The target is a CheW-like domain-containing protein from Verrucomicrobiota.

Target sequence: MKHRQFITFFIGDDLFGVDILLVREINRNFEVTPVDRAPSFVHGLLNLRGQIVTVINLALRLGLESKSPSSKTCSIIFKTNKDLSALQIEDFSQETSPDLVGLLVDKVGDVLIFDEEDIDHMPILSERIGSKFVNGVIKLNDRLLVTLNVSALFEFN

Starting nanobody binder, numbered sequentially along the chain: QVQLVESGGGLVQAGDSLTLSCAASGRTSSILTMGWFRQHPGKEREFVASINWGLRDTYYADSVKGRFTISRDDVKNMVYLQMNSLKPEDTAVYYCAAAELLGENTDPEDYDYWGQGTQVTVSS

Computed backbone of the complex, before any changes:
């Protein structure tokens, strides 16, 4: 039986998650250099210790309402595809991006652990969120956890 | 809220080994990084080691690399610092810390919760 660990995060009251193995770093530094003529959901370029990370606003990417940053606002920065392959994890097929990329989120939640069987890969989705960005849904006691297709989020242009 | 309690400090001789433990309680599911810092008399706290939740990434200060090992028991909510080949300059108060951030987290300001510290004294 295979267990999956998800880092969870919020946009408003909506709960999202990704496999924690995809994550390189989570920090509170969301100060960026704007990018002219980028899509509106591109937050900007973050300088992470000399490396440039393209950060997108997750709310805007999903077509949800975006709120002003608060003290809880975080950037979730992903491992690159090269980083992931270097880990040599068996039966791990998820991808992120060839480049350093990140998501701006309203607030980070808990790390949650599920069996692979708990993930509904063919959920009945609300019209608010495009199905291409959803990897699956997990039913919690009081809400749904929407797992995101990270590579799809960063496929633009 | 999260509470951290260190244990395992004491007086040892140079060359000895010692294991520090840190027990976390409260809302521990929000903790993404655990770390150890130490404070020499009259000095600022300095980074010793850190470990990320579930990713098994560990980071060490140069002064302890190869001698100290940080480890984590997620079931017991425990973090350990195995200290081998202790030197008199390792004498300090050792602090456990926890962050709701993920990364190397070598800066004390990255950490949201702190223990009260445990004294380690290494005699020559």
């Amino acid at each position: 039986m295979k267990h999956r660990q998800f880092i969870t995060f919020f946009i408003g009251d909506d709960l999202f998650g990704v496999d924690i193995l995809l994550v390189r770093e989570i920090n509170r530094n969301f100060e960026v250099t704007p990018v002219d003529r980028a899509p509106s959901f591109v937050h900007g370029l973050l300088n992470l210790r000399g490396q440039i990370v393209t950060v997108i606003n997750l709310a805007l990417r999903l077509g949800l309402e975006s709120k002003s940053p608060s003290s809880k606002t975080c950037s979730i920065i992903f491992k690159t595809n090269k980083d992931l392959s270097a880990l040599q994890i068996e039966d791990f097929s998820q991808e992120t991006s060839p480049d350093l990329v990140g998501l701006l989120v309203d607030k980070v939640g808990d790390v949650l652990i599920f069996d692979e069987e708990d993930i509904d890969h063919m959920p009945i989705l609300s019209e608010r969120i495009g199905s291409k960005f959803v990897n699956g849904v997990i039913k919690l006691n009081d809400r749904l956890l929407v797992t995101l297709n990270v590579s799809a989020l960063f496929e633009f242009n | 809220q999260v509470q951290l309690v260190e244990s395992g400090g004491g007086l040892v001789q140079a060359g000895d080994s010692l294991t520090l433990s840190c027990a976390a309680s409260g809302r521990t599911s929000s903790i993404l990084t655990m770390g150890w810092f130490r404070q020499h008399p009259g000095k600022e706290r300095e980074f010793v080691a850190s470990i990320n939740w579930g990713l098994r990434d560990t980071y060490y200060a140069d002064s302890v690399k190869g001698r100290f090992t940080i480890s984590r028991d997620d079931v017991k909510n425990m973090v350990y610092l195995q200290m081998n080949s202790l030197k008199p300059e390792d004498t300090a108060v050792y602090y456990c810390a926890a962050a709701e951030l993920l990364g190397e987290n070598t800066d004390p300001e990255d950490y949201d919760y702190w223990g009260q510290g445990t004294q380690v004294t290494v005699s020559s």

All structures and effects on binding described here are predictions rather than measurements, and they may be mistaken.

What does S29L+L101G do to the starting binder? Predicted affinity is far lower, and the pair is dropped. In the starting design, S29 in CDR1 hydrogen-bonds to target D110, while L101 in CDR3 rests against target N27 and R28. The edits remove a hydroxyl from one loop and a whole side chain from the other. Either could be costly, but the edited binder cannot be placed reliably on the target, and this trial does not separate them.

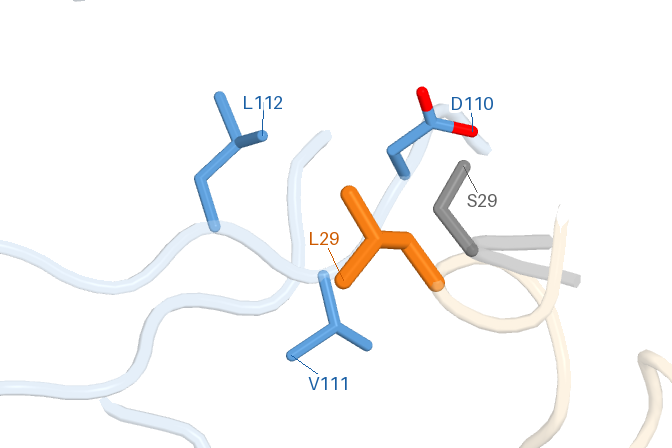
The binder's S29L edit near target D110, V111 and L112, with the old side chain in gray, the new one in orange and target residues in blue. Dashes in these pictures mark polar contacts in a single prediction; a bond that most other predictions lack is treated as absent in the text.

How does L101D fare on its own? The calculation strongly disfavors it, so leucine stays. Aspartate might look like a partner for target R28, but no dependable bound structure emerges to show such a pairing. A reasonable inference is that a short, charged side chain cannot replace the nonpolar surface that leucine lays against target N27 and R28.

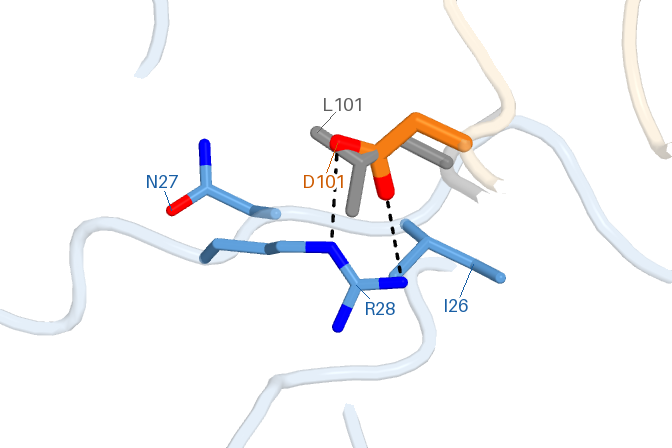
The binder's L101D edit beside target I26, N27 and R28.

What happens one position along, with L102N? This design is expected to be a much weaker binder and is set aside. The binder's L102 lies against target I26, a strand residue, and their backbones share a hydrogen bond. Asparagine could in principle make the same backbone bond, so the loss of hydrophobic contact is the likelier problem, although the new complex is too uncertain to confirm it.

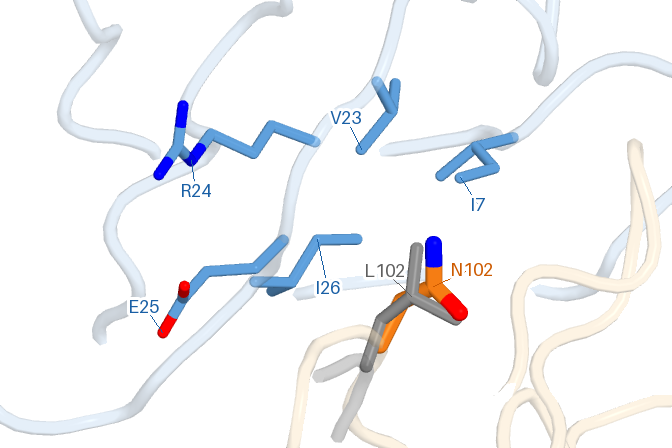
The binder's L102N edit among target I7, V23, R24, E25 and I26.

Does L32I, an exchange of isomers in CDR1, make a difference? Yes, predicted affinity is lower, and L32 is retained. Leucine touches target I7, whereas isoleucine meets target V111 instead. Both contacts are hydrophobic, so they do not clearly explain the result, though branching closer to the backbone may fit this spot less well.

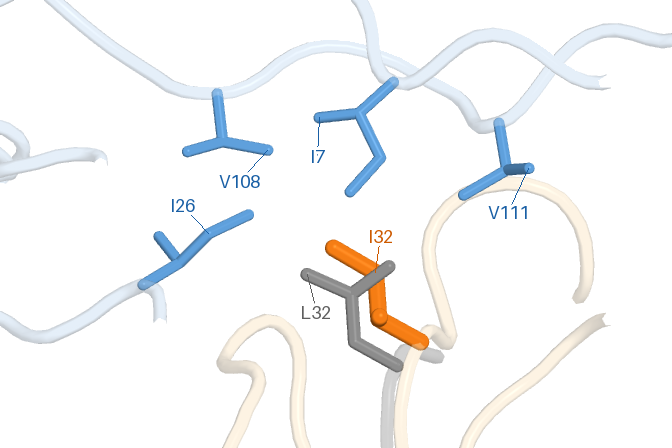
The binder's L32I edit with target I7, I26, V108 and V111.

What comes of putting two aromatic rings into CDR3 with L102F+D112Y? The pair is heavily disfavored by the calculation, leaving the starting sequence as the best design so far. Binder L102 contacts target I26, and binder D112 forms a salt bridge with target R28. Neutral tyrosine cannot preserve that charge pairing, but with two edits and no trustworthy bound arrangement, this trial alone cannot assign the blame.

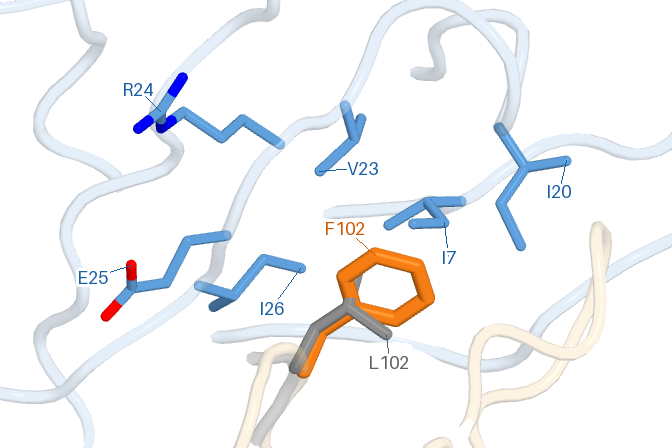
The binder's L102F edit near target I7, I20 and V23 through I26.

How does the binder respond to W53R in CDR2? It is expected to be a stronger binder, and W53R is carried forward. Tryptophan contacts target V111, and arginine keeps that contact while also reaching I20 in a target helix. Elsewhere, binder L55 gains contact with target L87, and binder L32 loses target I7. Arginine forms no salt bridge here, so the benefit may come from its long, flexible hydrocarbon stem fitting these nonpolar residues better than a rigid ring does.

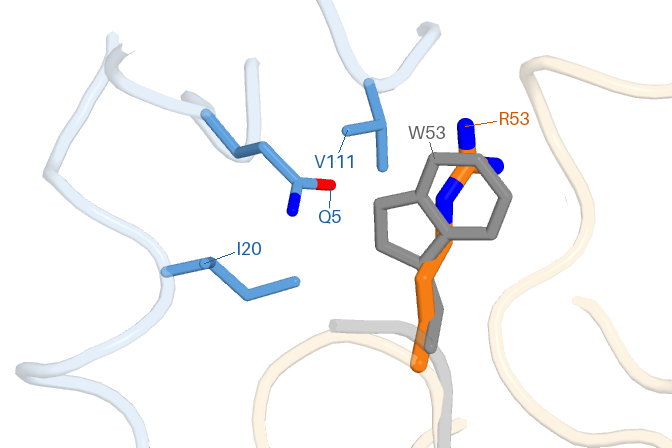
The binder's W53R edit with target Q5, I20 and V111.

With R53 in place, what is the effect of L101G? Predicted affinity falls steeply, and the edit is rejected. Leucine lies across target I26, N27 and R28 in the best design so far, while glycine makes no lasting contact. The binder shifts, losing its D112 salt bridge to target R28 and its L55 contacts with target L21 and L87. New hydrogen bonds to target Q5 and a salt bridge to target K79 do not compensate. This suggests that the side chain at binder position 101 helps seat the whole interface.

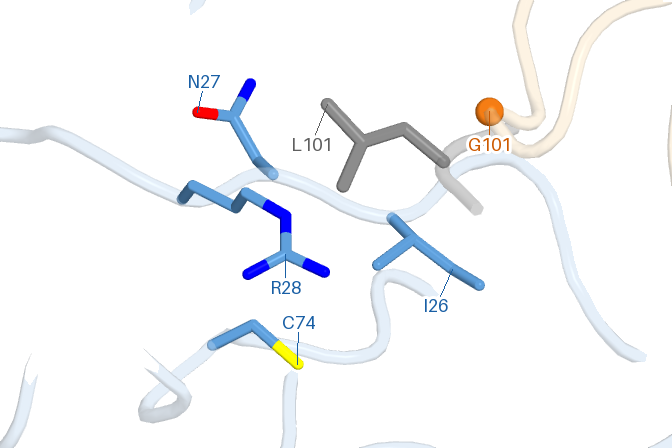
The binder's L101G edit beside target I26, N27, R28 and C74.

What about E100D, which shortens a CDR3 side chain but keeps its charge? The calculation disfavors it, so E100 remains. Glutamate only grazes target R28, and aspartate has no consistent contact with the target. The extra methylene group may matter because it brings the negative charge nearer to that arginine.

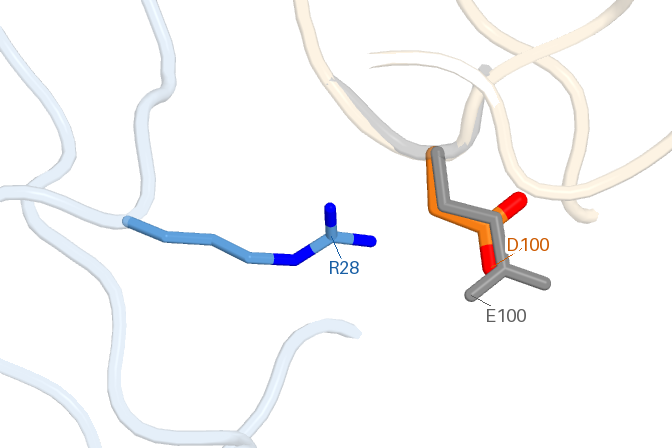
The binder's E100D edit near target R28.

Where does L102F stand when made alone? Predicted affinity is essentially unchanged, and the best design so far keeps its leucine. Phenylalanine preserves the contacts with target V23, E25 and I26 and the backbone hydrogen bond to I26, and it also reaches target I20 and R24. The site seems to accept a larger hydrophobic group without rewarding it. That points to D112Y as the trouble in the earlier pair, although that trial lacked W53R.

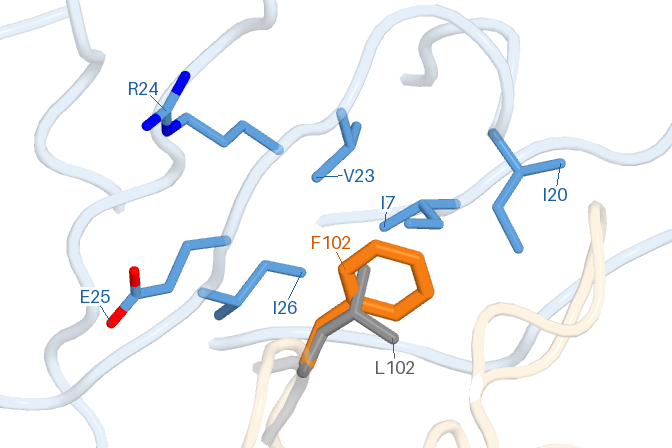
The binder's L102F edit among target I7, I20, V23, R24, E25 and I26.

What follows from S29Y in CDR1? The design is expected to be a far weaker binder, and serine stays. Tyrosine still lies against target D110 and keeps a backbone hydrogen bond with target V111, but serine's hydrogen bond to target D110 is gone. Both side chains carry a hydroxyl, so placement is probably what counts: serine holds it close to the backbone, while tyrosine holds it at the far end of a ring.

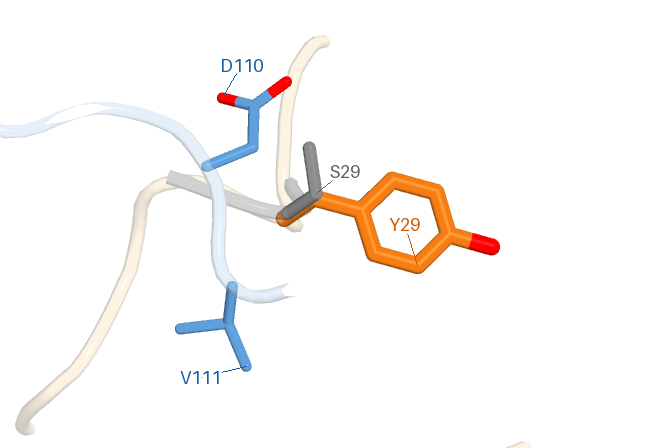
The binder's S29Y edit with target D110 and V111.

How does R27F+L102F compare with the best design so far? Its predicted affinity is lower, and neither edit is kept. Binder R27 forms a salt bridge with target D110, whereas F27 finds no stable partner. F102 makes the same broader contacts as before, and binder L32 regains target I7. Because L102F alone makes little difference to this same design, the lost salt bridge is the likely cause.

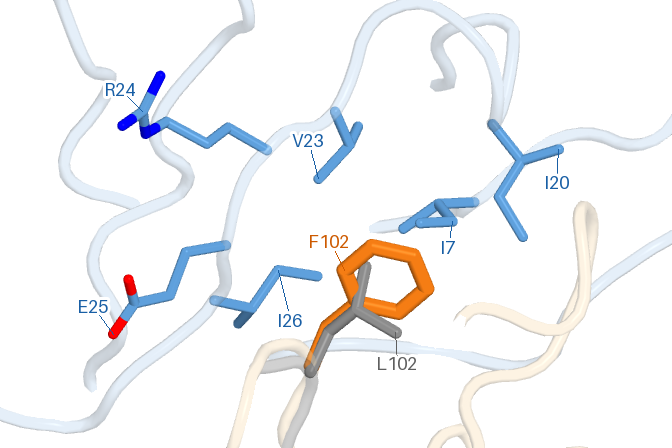
The L102F edit of this binder pair, with target I7, I20 and V23 through I26.

Does D110S, in the binder's own CDR3, change anything? It is disfavored by the calculation and is discarded. The binder's aspartate only brushes target R28, and serine makes no persistent contact. Binder L102 also loses touch with target E25. As with E100D, the result hints that negative charge near target R28 is useful even without a direct salt bridge.

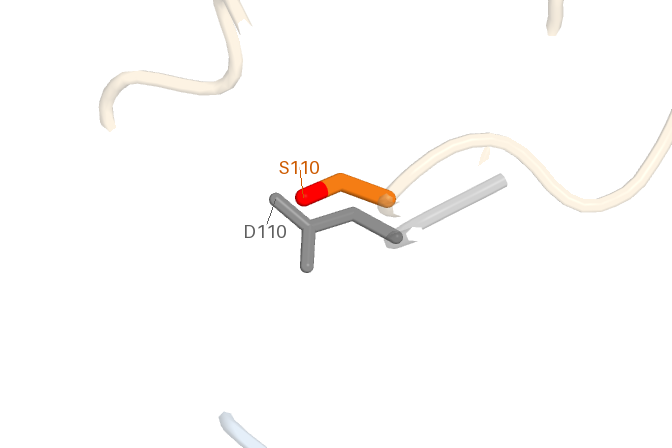
The binder's D110S edit, with no target residue close enough to be drawn.

What is the result of D112W? Predicted affinity is much lower, so the binder keeps D112. Tryptophan rests against target R28, but the salt bridge made by aspartate disappears. Aromatic rings can pair well with arginine, yet here that contact appears to be a poor substitute for an opposite charge, which also fits the earlier trial containing D112Y.

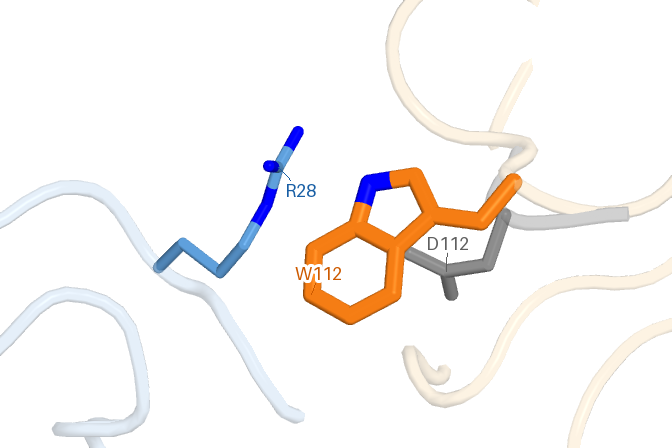
The binder's D112W edit beside target R28.

What if two small residues become leucine, in S30L+G54L? The result is expected to be a weaker binder and is not adopted. Binder S30 and G54 only skim target D110 and I20, respectively. L30 makes fuller contact with target D110, and L54 meets target I20 and L21, but neighboring binder L55 loses target L87. Replacing glycine may disturb the CDR2 loop, though the effects of the two edits cannot be separated.

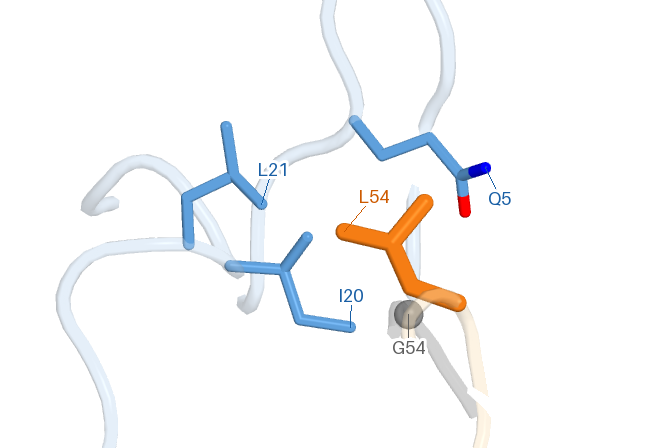
The binder's G54L edit with target Q5, I20 and L21.

And how does S30I fare? The calculation favors it, and it joins W53R in the best design so far. Where serine has only a glancing contact with target D110, isoleucine settles against G109 in the same target strand. Glycine leaves the strand's backbone exposed, and a branched nonpolar side chain plausibly covers that surface well. Leucine in the previous trial meets target D110 instead, but G54L clouds any direct comparison.

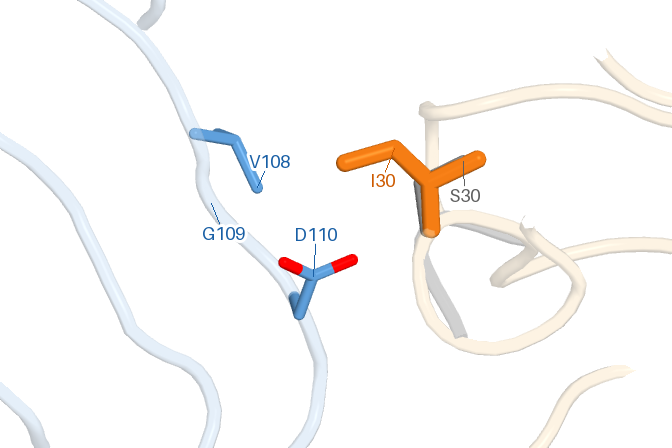
The binder's S30I edit near target V108, G109 and D110.

What does the combination R27Q+G103Y bring? Predicted affinity drops sharply, and both edits are left behind. Glutamine gives up the salt bridge to target D110, while tyrosine leans on target E25, which glycine scarcely reaches. The binder's I30, L101 and D112 lose their links to target G109, N27 and R28, respectively, despite gains at target I7 and Q5. Losing salt bridges in both CDR1 and CDR3 could explain the size of the drop, but neither edit is tested alone.

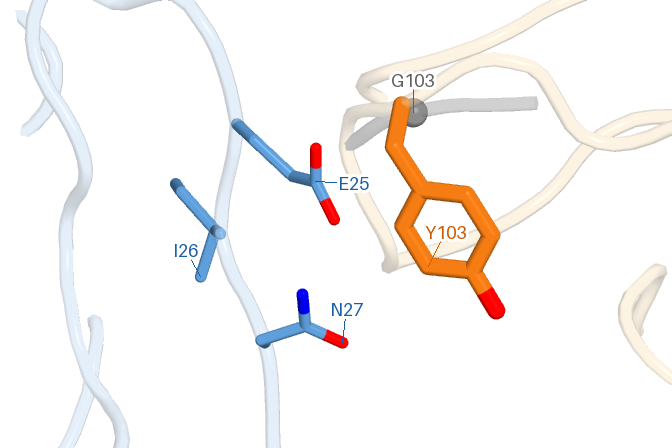
The binder's G103Y edit beside target E25, I26 and N27.

How does R56G+L101I turn out? This design is expected to be a stronger binder, and both edits are kept. Binder position 56 has no sustained target contact as either arginine or glycine. I101 holds on to target I26 and R28 but not N27, and binder I30 adds contact with target D110. Unlike glycine or aspartate, isoleucine preserves hydrophobic bulk at position 101. Still, the contacts do not clearly account for the gain, and neither edit can take sole credit.

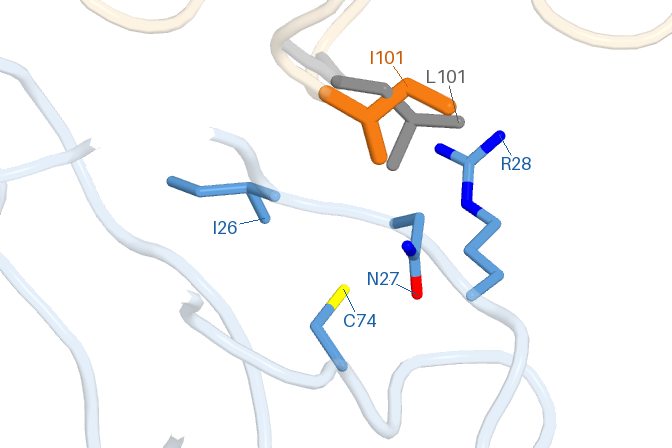
The binder's L101I edit with target I26, N27, R28 and C74.

The best design overall is S30I+W53R+R56G+L101I, whose predicted affinity is far higher than that of the starting binder and whose interface is modelled with confidence.

Its sequence is: QVQLVESGGGLVQAGDSLTLSCAASGRTSIILTMGWFRQHPGKEREFVASINRGLGDTYYADSVKGRFTISRDDVKNMVYLQMNSLKPEDTAVYYCAAAEILGENTDPEDYDYWGQGTQVTVSS

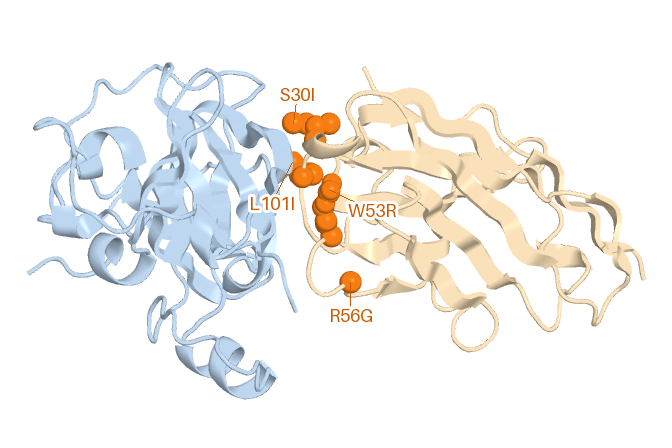
The whole final complex, with the target in pale blue, the binder in pale orange and the side chains that differ from the start as orange spheres.

Against this target, the predictions favor a binder that combines backbone hydrogen bonds to the target's strands with hydrophobic contact and matched charges. In CDR3, that means leucine or isoleucine at 101 against target I26 and R28, and leucine or phenylalanine at 102, whose backbone bonds to target I26. Binder D112 supplies the salt bridge to target R28, with the binder's E100 and D110 best left in place nearby.

In CDR1, the predictions favor R27 for its charge and S29 for its short hydroxyl side chain, both directed at target D110, with the S29 backbone bonding to target V111. Isoleucine at binder position 30 covers target G109 and D110. In CDR2, they favor a long, flexible arginine at 53 against target I20 and V111, while binder L55, never itself edited, lies on target L21 and L87.

The edits to avoid, by these calculations, are those that remove the side chain at binder position 101, make 101 or 102 polar, put a bulky residue at 29, or trade either salt bridge for a neutral residue. Added bulk that simply touches more of the target does not reliably raise predicted affinity.